Target, a secreted protein: MRMRRSLAAGLGAVTLLLALPASPASAADGEFRYRYVGTGGINLNGRLTDPESGVCIDIPETEGNNFPALAPQNLTDSAATVFLEAHCDGDVFFVMPPGRRLGDRLRFRSVVFS

Starting binder, a nanobody of 120 residues: QVKLQQSGGGLVQPGGSLRLSCAASESLSNFLLAGWYRQAPGNQRELVATISRKGDRYYADSVKGRFTISRDNAKNTVYLQMNNLEPGDTAVYYCNLIRRTGSKQISIYWGQGTQVTVSS

A model of the two together, with the target as the first chain:
């Protein structure tokens, strides 16, 4: 895994880019899996493959008036912080280390990998 | 603008203890999550511990019972107390802080790393 240097290169507090100017944003390696509610109320499987680190990712199947996703599984090499609200908003969130699986009671609409 | 100053690492014998510090340049209440990570040569960076603004703590299985994460809001400092250290704990340790910086915006701030070496 590449180590990302984010602080000492003069990055400001308002940027999501924590990498140095010459380094691209790193990505989590692996899959982040979840279930979402599809048409007819049926739970379906979703996933993010090699998701970008350090940015808020809205779960696409939860956009608009759709229900939140549930049952996340962090099969990446990075920590995942899942948020109930979209846009990594609000104070309801849970940190999932690599390999962590959570049940149907955890509901979320967004995630950030670190 | 947000700066994290790490300190407290070094060389220690097995069974020893160290306390790592991560001092933030602004109030810890501005951050929703603080964490400690470590990376040994040739290995992936791994999560060691986190503490949320509300005080909820997580520990990796490999350090549970030996390491304690804490915060001191008056000093704007996050700590990692490491007890009963083993050679497998040898790594560069990084702290981070996570906050919202706007609608749909997350910022993650990392310290520059502190070497911990456990060797007889």
């Amino acid at each position: 895994m590449r180590m990302r240097r984010s602080l000492a290169a003069g990055l400001g507090a308002v940027t999501l880019l924590l990498a140095l100017p010459a380094s691209p944003a790193s990505a989590a390696d692996g899959e982040f899996r979840y279930r979402y509610v599809g048409t007819g109320g049926i739970n379906l499987n979703g996933r993010l493959t090699d998701p970008e680190s350090g940015v808020c990712i809205d779960i696409p199947e939860t956009e608009g008036n759709n229900f939140p996703a549930l049952a996340p599984q962090n099969l990446t090499d990075s920590a995942a912080t899942v948020f109930l609200e979209a846009h990594c908003d609000g104070d309801v969130f849970f940190v999932m280390p690599p390999g962590r699986r959570l049940g149907d009671r955890l509901r979320f609409r967004s995630v950030v990998f670190s | 603008q947000v700066k994290l100053q790490q300190s407290g690492g070094g060389l220690v014998q097995p069974g020893g203890s160290l306390r790592l510090s991560c001092a933030a340049s602004e109030s810890l209440s501005n951050f929703l999550l603080a964490g400690w990570y470590r990376q040994a040569p040739g290995n992936q960076r791994e999560l060691v511990a986190t503490i949320s603004r509300k005080g909820d703590r997580y520990y990796a299985d490999s350090v549970k019972g030996r390491f304690t994460i804490s915060r001191d809001n008056a000093k704007n400092t996050v700590y990692l107390q490491m007890n009963n250290l083993e050679p497998g704990d040898t790594a560069v340790y990084y702290c981070n802080l996570i906050r919202r910086t706007g609608s749909k915006q997350i910022s993650i701030y990392w310290g520059q790393g502190t070497q911990v070496t456990v060797s007889s």

The site is a patch of target strands carrying Phe83, Phe93, Val95 and Val112, bordered by loops that include His87 to Asp91 and Pro97, and by the terminal Ser114. The binder's CDR1 and CDR2 cover the target's Phe93 and Val95, while CDR3 runs from the acidic loop toward Ser114. Numbering is sequential along each chain and follows no antibody scheme. All structures and binding outcomes here come from computation, and none has been measured.

## Round 1: positions 54 and 104

Changing the binder's Lys54 to Phe and Lys104 to Ser gives a predicted gain in affinity. In CDR2, Phe54 packs against the target's Asp91, which the lysine only grazes. In CDR3, Ser104 keeps the contact with the target's His87. The pose also shifts, and neither replacement can be credited alone. This variant becomes the current lead.

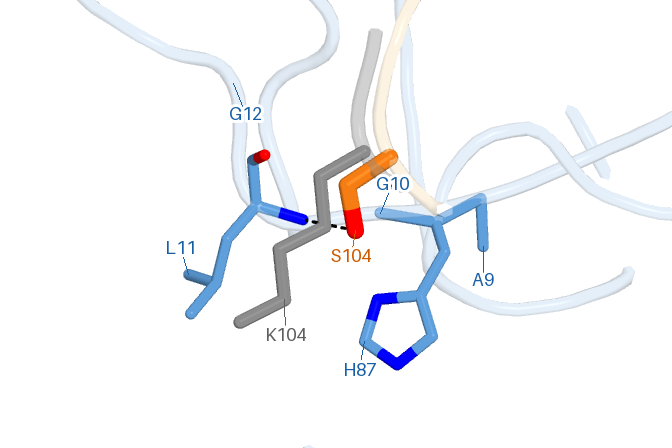
Lys104 to Ser near the target's His87, with the old side chain gray, the new one orange and target residues blue. Dashes in these pictures mark polar contacts in a single prediction; some don't hold up in repeat predictions, and the text doesn't count them.

## Round 2: position 100

With Arg100 changed to Tyr, the binder is predicted to bind far more loosely. This CDR3 arginine forms a salt bridge with the target's Asp89 and hydrogen bonds to the backbone of Cys88 and Gly90. The variant has no reliable pose, probably because a rigid, neutral ring cannot replace a flexible, charged donor at this acidic loop. The lead stands.

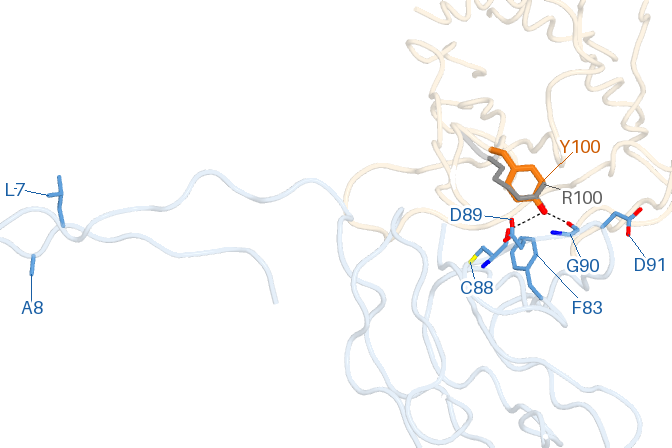
Arg100 to Tyr beside the target's Cys88, Asp89, Gly90 and Asp91.

## Round 3: position 52

The expected effect of Ser52 to Tyr is weaker binding. The CDR2 tyrosine keeps the serine's contact with the target's Phe93 and adds packing and a backbone hydrogen bond at Val95. However, the binder's Arg45 loses its hydrogen bond to the target's Ser114, and Phe54 leaves the target's Asp91. The ring seems to gain local contacts by disturbing the wider fit, and it is not kept.

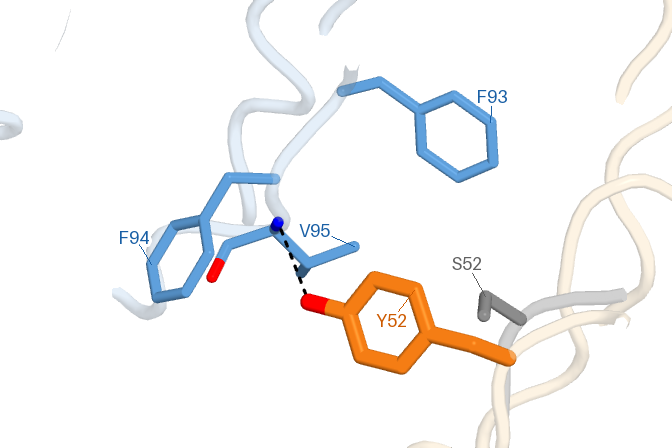
Ser52 to Tyr with the target's Phe93, Phe94 and Val95.

## Round 4: positions 54, 56, 105 and 108

Combining Phe54 to Asn, Asp56 to Tyr, Gln105 to Phe and Ile108 to Val brings a large predicted loss of affinity. In the lead, Phe54 meets the target's Asp91 and Ile108 meets its Gly54 and Ser114, while the other two make no stable contact. Shrinking the contacting side chains may be costly, but no dependable pose emerges to show the cause. All four are discarded.

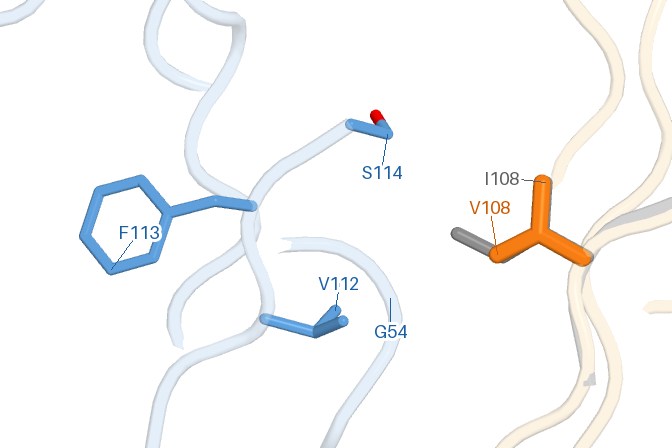
Ile108 to Val near the target's Gly54, Val112 and Ser114, with the variant laid onto the earlier pose.

## Round 5: position 98

After Ile98 is changed to Phe, the binder is predicted to bind about as before. The CDR3 isoleucine only brushes the target's Ser114, whereas the ring packs on Val112. There appears to be room for a larger hydrophobic group, but filling it this way brings no clear benefit, so Ile98 stays.

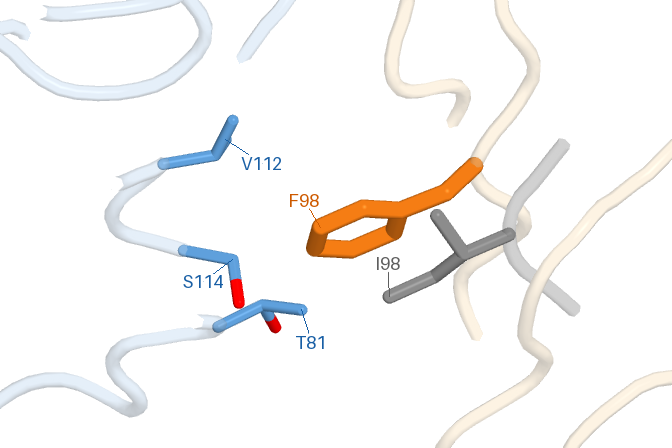
Ile98 to Phe among the target's Thr81, Val112 and Ser114.

## Round 6: positions 33 and 58

The computed effect of Leu33 to Ile with Tyr58 to Lys is much weaker binding. In the lead, Leu33 of CDR1 rests on the target's Val95 and Tyr58 of CDR2 on its Pro97. The variant finds no convincing pose. Aromatic rings stack well on proline, so losing the tyrosine is a plausible cause, though the isoleucine could also contribute. Neither is retained.

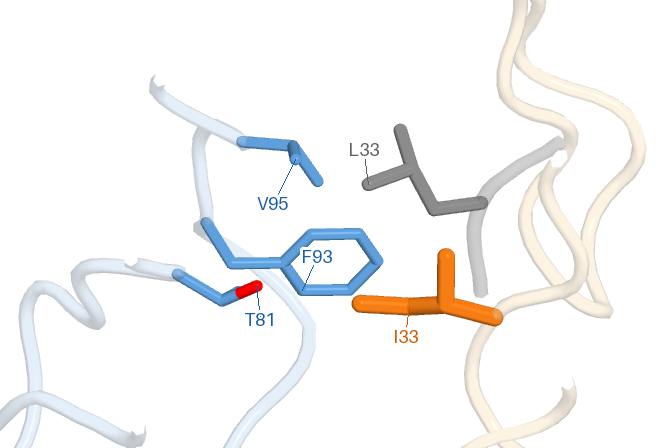
Leu33 to Ile near the target's Thr81, Phe93 and Val95.

## Round 7: position 33

Leu33 to Val yields a predicted gain in affinity. Valine still packs on the target's Val95, but the pose moves. The binder's Leu47 gains contact with the target's Pro98 and Ile98 with Ser114, while Phe54 moves from Asp91 to Phe93. The binder's Tyr37 loses a hydrogen bond to Ser114, and Ser52 its packing on Phe93. The shorter side chain may let the surfaces settle together better. This is the new lead.

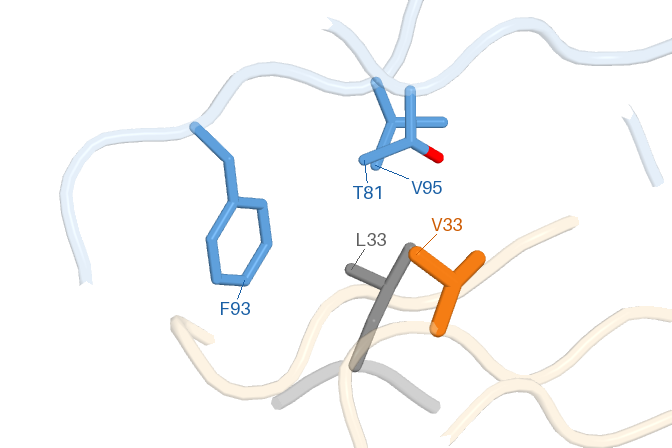
Leu33 to Val near the target's Thr81, Phe93 and Val95.

## Round 8: position 33

Once Val33 is changed to Gln, the binder is expected to hold the target far more loosely. Valine offers a compact nonpolar surface to the target's Val95, while glutamine is longer and carries an amide that needs hydrogen bonding partners. That mismatch may explain why no reliable pose is found. Val33 remains.

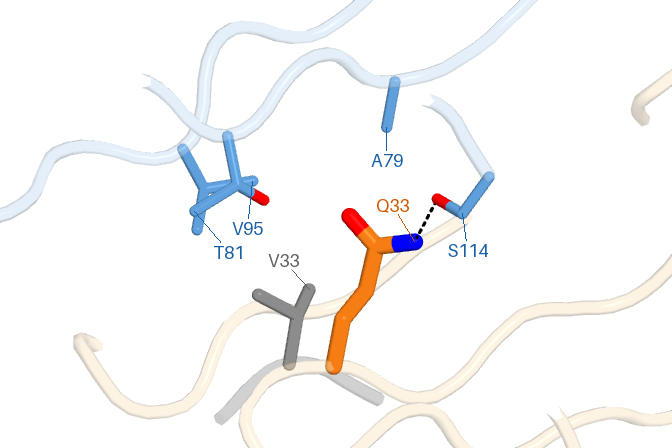
Val33 to Gln among the target's Ala79, Thr81, Val95 and Ser114.

## Round 9: position 54

The modelled effect of Phe54 to Leu is weaker binding. Both side chains pack on the target's Phe93, so the contacts alone do not explain the difference. A flat aromatic face may suit that ring better than a branched aliphatic group does. The lead keeps Phe54.

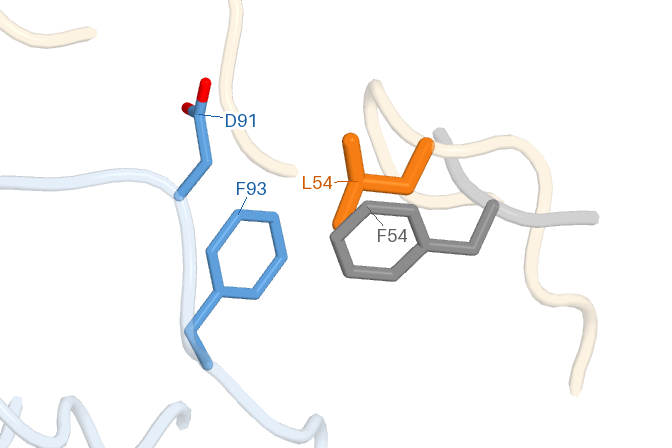
Phe54 to Leu beside the target's Asp91 and Phe93.

## Round 10: positions 28, 52, 54 and 57

Together, Leu28 to Ile, Ser52 to Asp, Phe54 to Pro and Arg57 to Thr leave predicted affinity about level. Positions 28 and 57 make no lasting target contact before or after. Asp52, like the serine, skims the target's Val95, and it also skims Phe93. Pro54 only grazes Phe93. The ring at 54 is therefore dispensable in this combination, although the contacts do not show what compensates. The lead is unchanged.

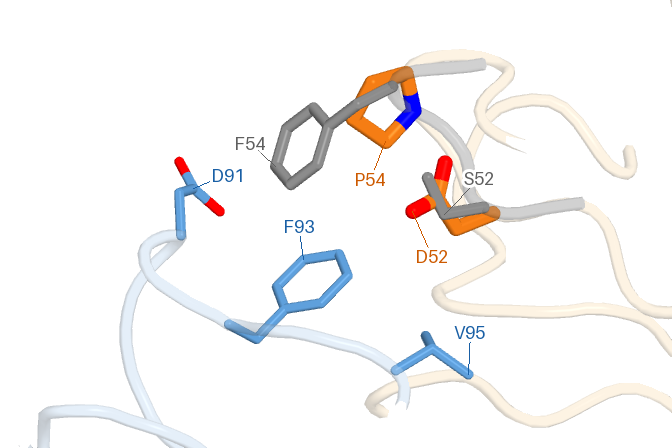
Phe54 to Pro and Ser52 to Asp near the target's Asp91, Phe93 and Val95.

## Round 11: positions 53, 98, 100 and 104

With Arg53 to Trp, Ile98 to Val, Arg100 to Lys and Ser104 to Gly, the binder is predicted to bind more loosely. Both arginines form salt bridges with the target's Asp91 in the lead, and these disappear, although Trp53 still packs on Phe93 and Lys100 still bonds to the loop backbone. Gly104 gives up the serine's contacts with the target's His87 and Asp89, while Val98 adds Val112. The polar losses at the acidic loop probably outweigh that addition, and the set is dropped.

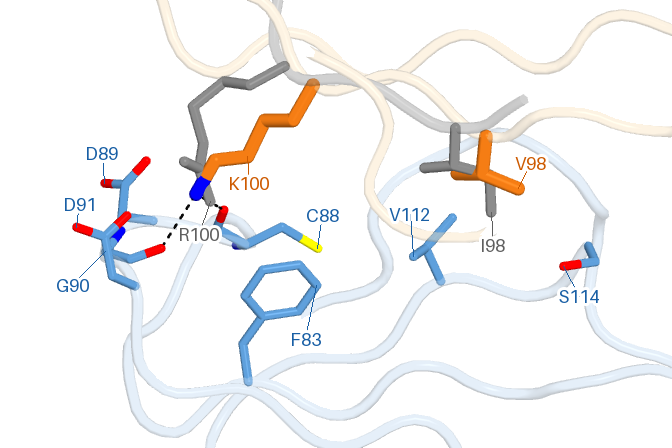
Arg100 to Lys and Ile98 to Val with the target's Cys88 to Asp91, Val112 and Ser114.

## Round 12: position 108

The predicted effect of Ile108 to Leu is much stronger binding. This CDR3 leucine keeps the contacts with the target's Gly54 and Ser114 and extends to its Ser53. The binder's Asn96 also gains a hydrogen bond to the Ser114 backbone, and framework Trp110 packs on the target's Pro24. Leucine branches farther from the backbone than isoleucine, which may seat this edge of the interface more closely. The variant becomes the current lead.

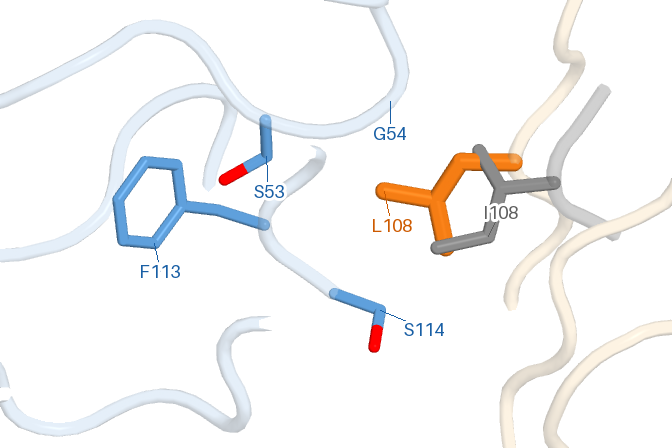
Ile108 to Leu among the target's Ser53, Gly54, Phe113 and Ser114.

## Round 13: positions 32 and 103

Leu32 to Ile with Ser103 to Arg produces no clear change in predicted affinity. In CDR1, Ile32 keeps the target's Phe93 but loses Phe83. In CDR3, Arg103 reaches the target's His87 and forms a salt bridge with Asp89, where the serine has no steady contact. The binder's Ser104 and Ile106 also gain contacts, while Arg100 stops packing on Asp89. Gains and losses may cancel, and the pair is not kept.

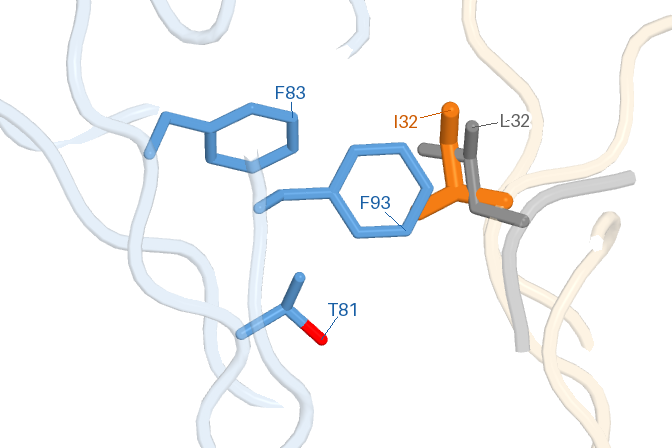
Leu32 to Ile near the target's Thr81, Phe83 and Phe93.

## Round 14: positions 52 and 96

Carrying Ser52 to Tyr and Asn96 to Val, the binder is expected to bind far more loosely. No trustworthy pose results. Valine cannot make the side-chain hydrogen bond that Asn96 offers the target's Ser114 backbone, and tyrosine adds bulk where serine just reaches the target's Val95. Tyr52 is also unfavorable alone in round 3, so the loss cannot be assigned to position 96. Both are discarded.

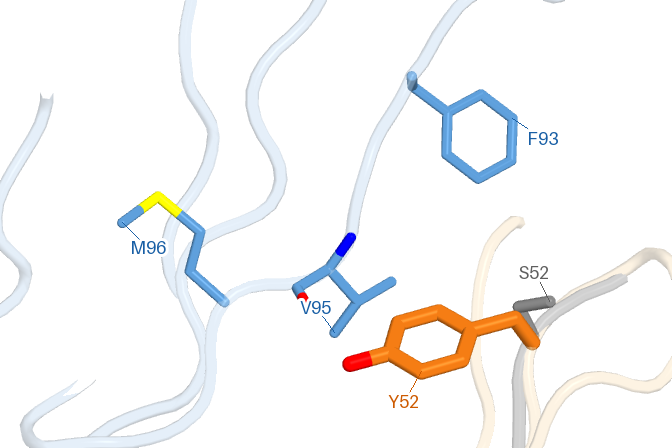
Ser52 to Tyr near the target's Phe93, Val95 and Met96, with the variant laid onto the earlier pose.

## Round 15: position 32

The computed effect of Leu32 to Ile alone is that binding gets neither stronger nor weaker. Contact with the target's Phe83 is again lost, as is the packing of Arg100 on Asp89. Meanwhile, the binder's Ser103, Ser104 and Ile106 gain contacts with the target's Asp89, His87 and Val55, respectively. The similar outcome in round 13 suggests that Arg103 adds little. The lead stays as it is.

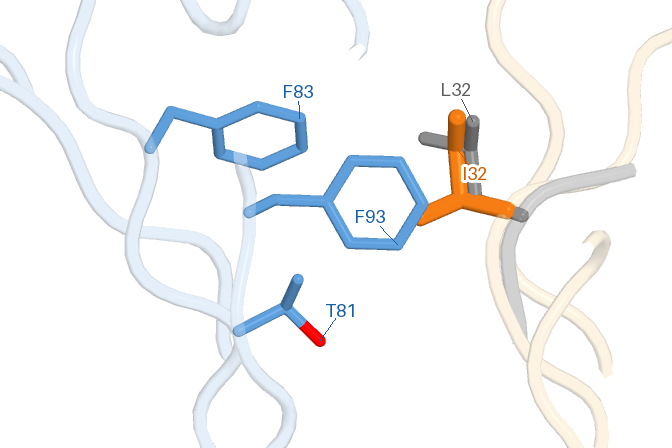
Leu32 to Ile beside the target's Thr81, Phe83 and Phe93.

## Round 16: positions 53 and 54

Arg53 to Asn with Phe54 to Leu gives a predicted loss of affinity. Asn53 forfeits the salt bridge with the target's Asp91 and scarcely reaches Phe93. Leu54 holds neither of these residues, and the binder's Arg100 stops packing on Asp89. CDR2 appears to lose its grip, but Leu54 is unfavorable alone in round 9, so the share due to Asn53 is uncertain. Neither is carried forward.

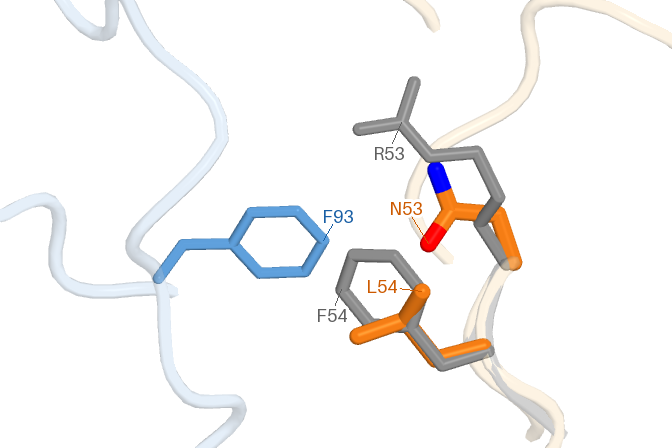
Arg53 to Asn and Phe54 to Leu near the target's Phe93, with the old binder laid onto the new pose.

## Round 17: position 34

When Ala34 is changed to Met, the binder is predicted to bind much more loosely. Neither side chain makes steady contact with the target. Yet the binder's Tyr37 loses contacts with the target's Ser78 and Ser114, and Arg45 loses its salt bridge with Asp77. A new backbone hydrogen bond from Ser104 to the target's His87 does not compensate. Methionine may crowd the nanobody's interior and displace its binding face. Ala34 stays.

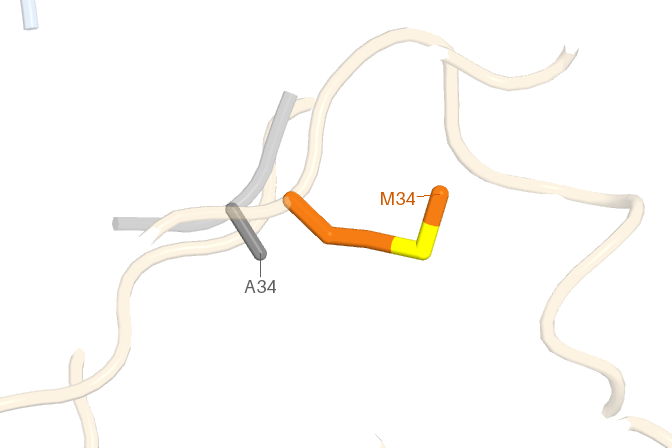
Ala34 to Met, with no target residue close enough to be drawn.

## Round 18: positions 32, 98, 101 and 106

The expected effect of Leu32 to Ile, Ile98 to Leu, Thr101 to Val and Ile106 to Val is stronger binding. Ile32 here holds both Phe83 and Phe93 of the target, and Leu98 adds Val112 to the contact with Ser114. Val106 moves from the target's Cys88 and Val112 to Val55. Position 101 remains out of contact, and Arg100 stops packing on Asp89. Since Ile32 alone is neutral, the gain plausibly involves repacking of CDR3, though no single replacement is isolated. All four enter the lead.

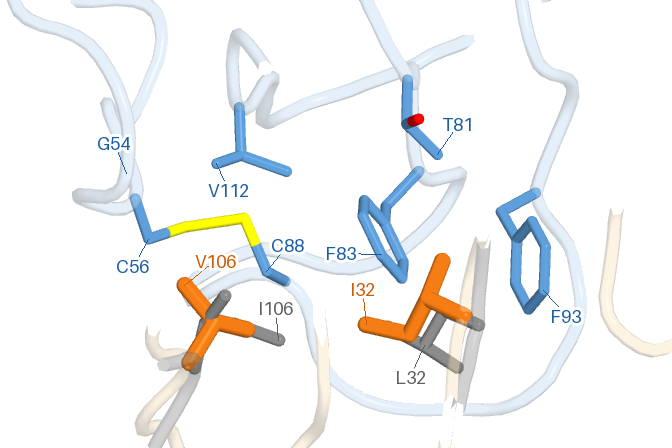
Ile106 to Val and Leu32 to Ile near the target's Phe83, Cys88, Phe93 and Val112, with the old binder laid onto the new pose.

## Round 19: position 96

Asn96 to Ser leaves predicted affinity essentially unchanged. The shorter serine loses the hydrogen bond to the target's Ser114 backbone and makes only glancing contact. That bond therefore seems to contribute little by itself. The lead retains Asn96.

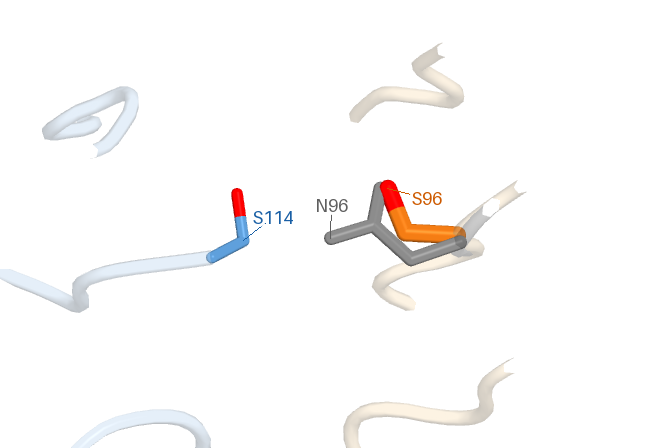
Asn96 to Ser beside the target's Ser114.

The best design overall is the lead from round 18, which has a confidently modelled interface and is predicted to bind far better than the start. It carries Ile32, Val33, Phe54, Leu98, Val101, Ser104, Val106 and Leu108.

Final sequence: QVKLQQSGGGLVQPGGSLRLSCAASESLSNFIVAGWYRQAPGNQRELVATISRFGDRYYADSVKGRFTISRDNAKNTVYLQMNNLEPGDTAVYYCNLLRRVGSSQVSLYWGQGTQVTVSS

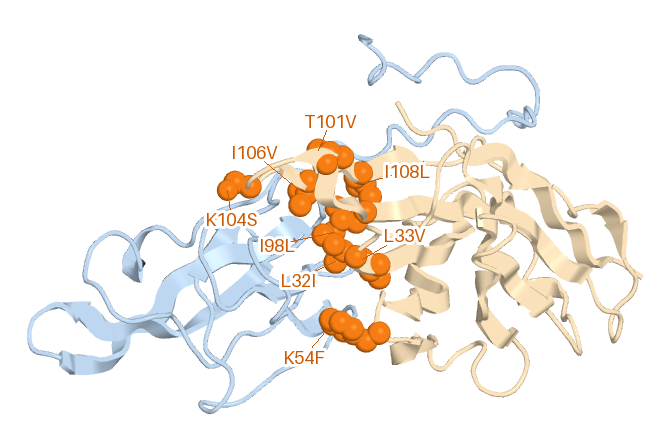
The whole final complex, with the target pale blue, the binder pale orange and side chains that differ from the start shown as orange spheres.

The predictions favor closely fitted hydrophobic side chains over the target's strands. The best-supported choices are binder Val33 against the target's Val95 and Leu108 against its Ser53, Gly54 and Ser114, since each improves predicted binding alone. Leucine or isoleucine at binder position 32 covers the target's Phe93, where Phe54 is preferred to leucine. Leu98 and Val106, supported only in combination, meet the target's Val112 and Val55.

At the target's His87 to Asp91 loop, the predictions favor charged and polar partners: Arg100 for the backbone, Arg53 for Asp91 and Ser104 for Asp89. The binder's Tyr37, Arg45, Leu47 and Tyr58 complete the interface around the target's Asp77 to Ala79 and Pro97, and are reasonable to preserve. The replacements to avoid are tyrosine at 100 or 52, glutamine at 33 and methionine at 34. Added bulk is risky even where it creates contacts, and the clearest predicted gains from single replacements come from small adjustments of aliphatic shape.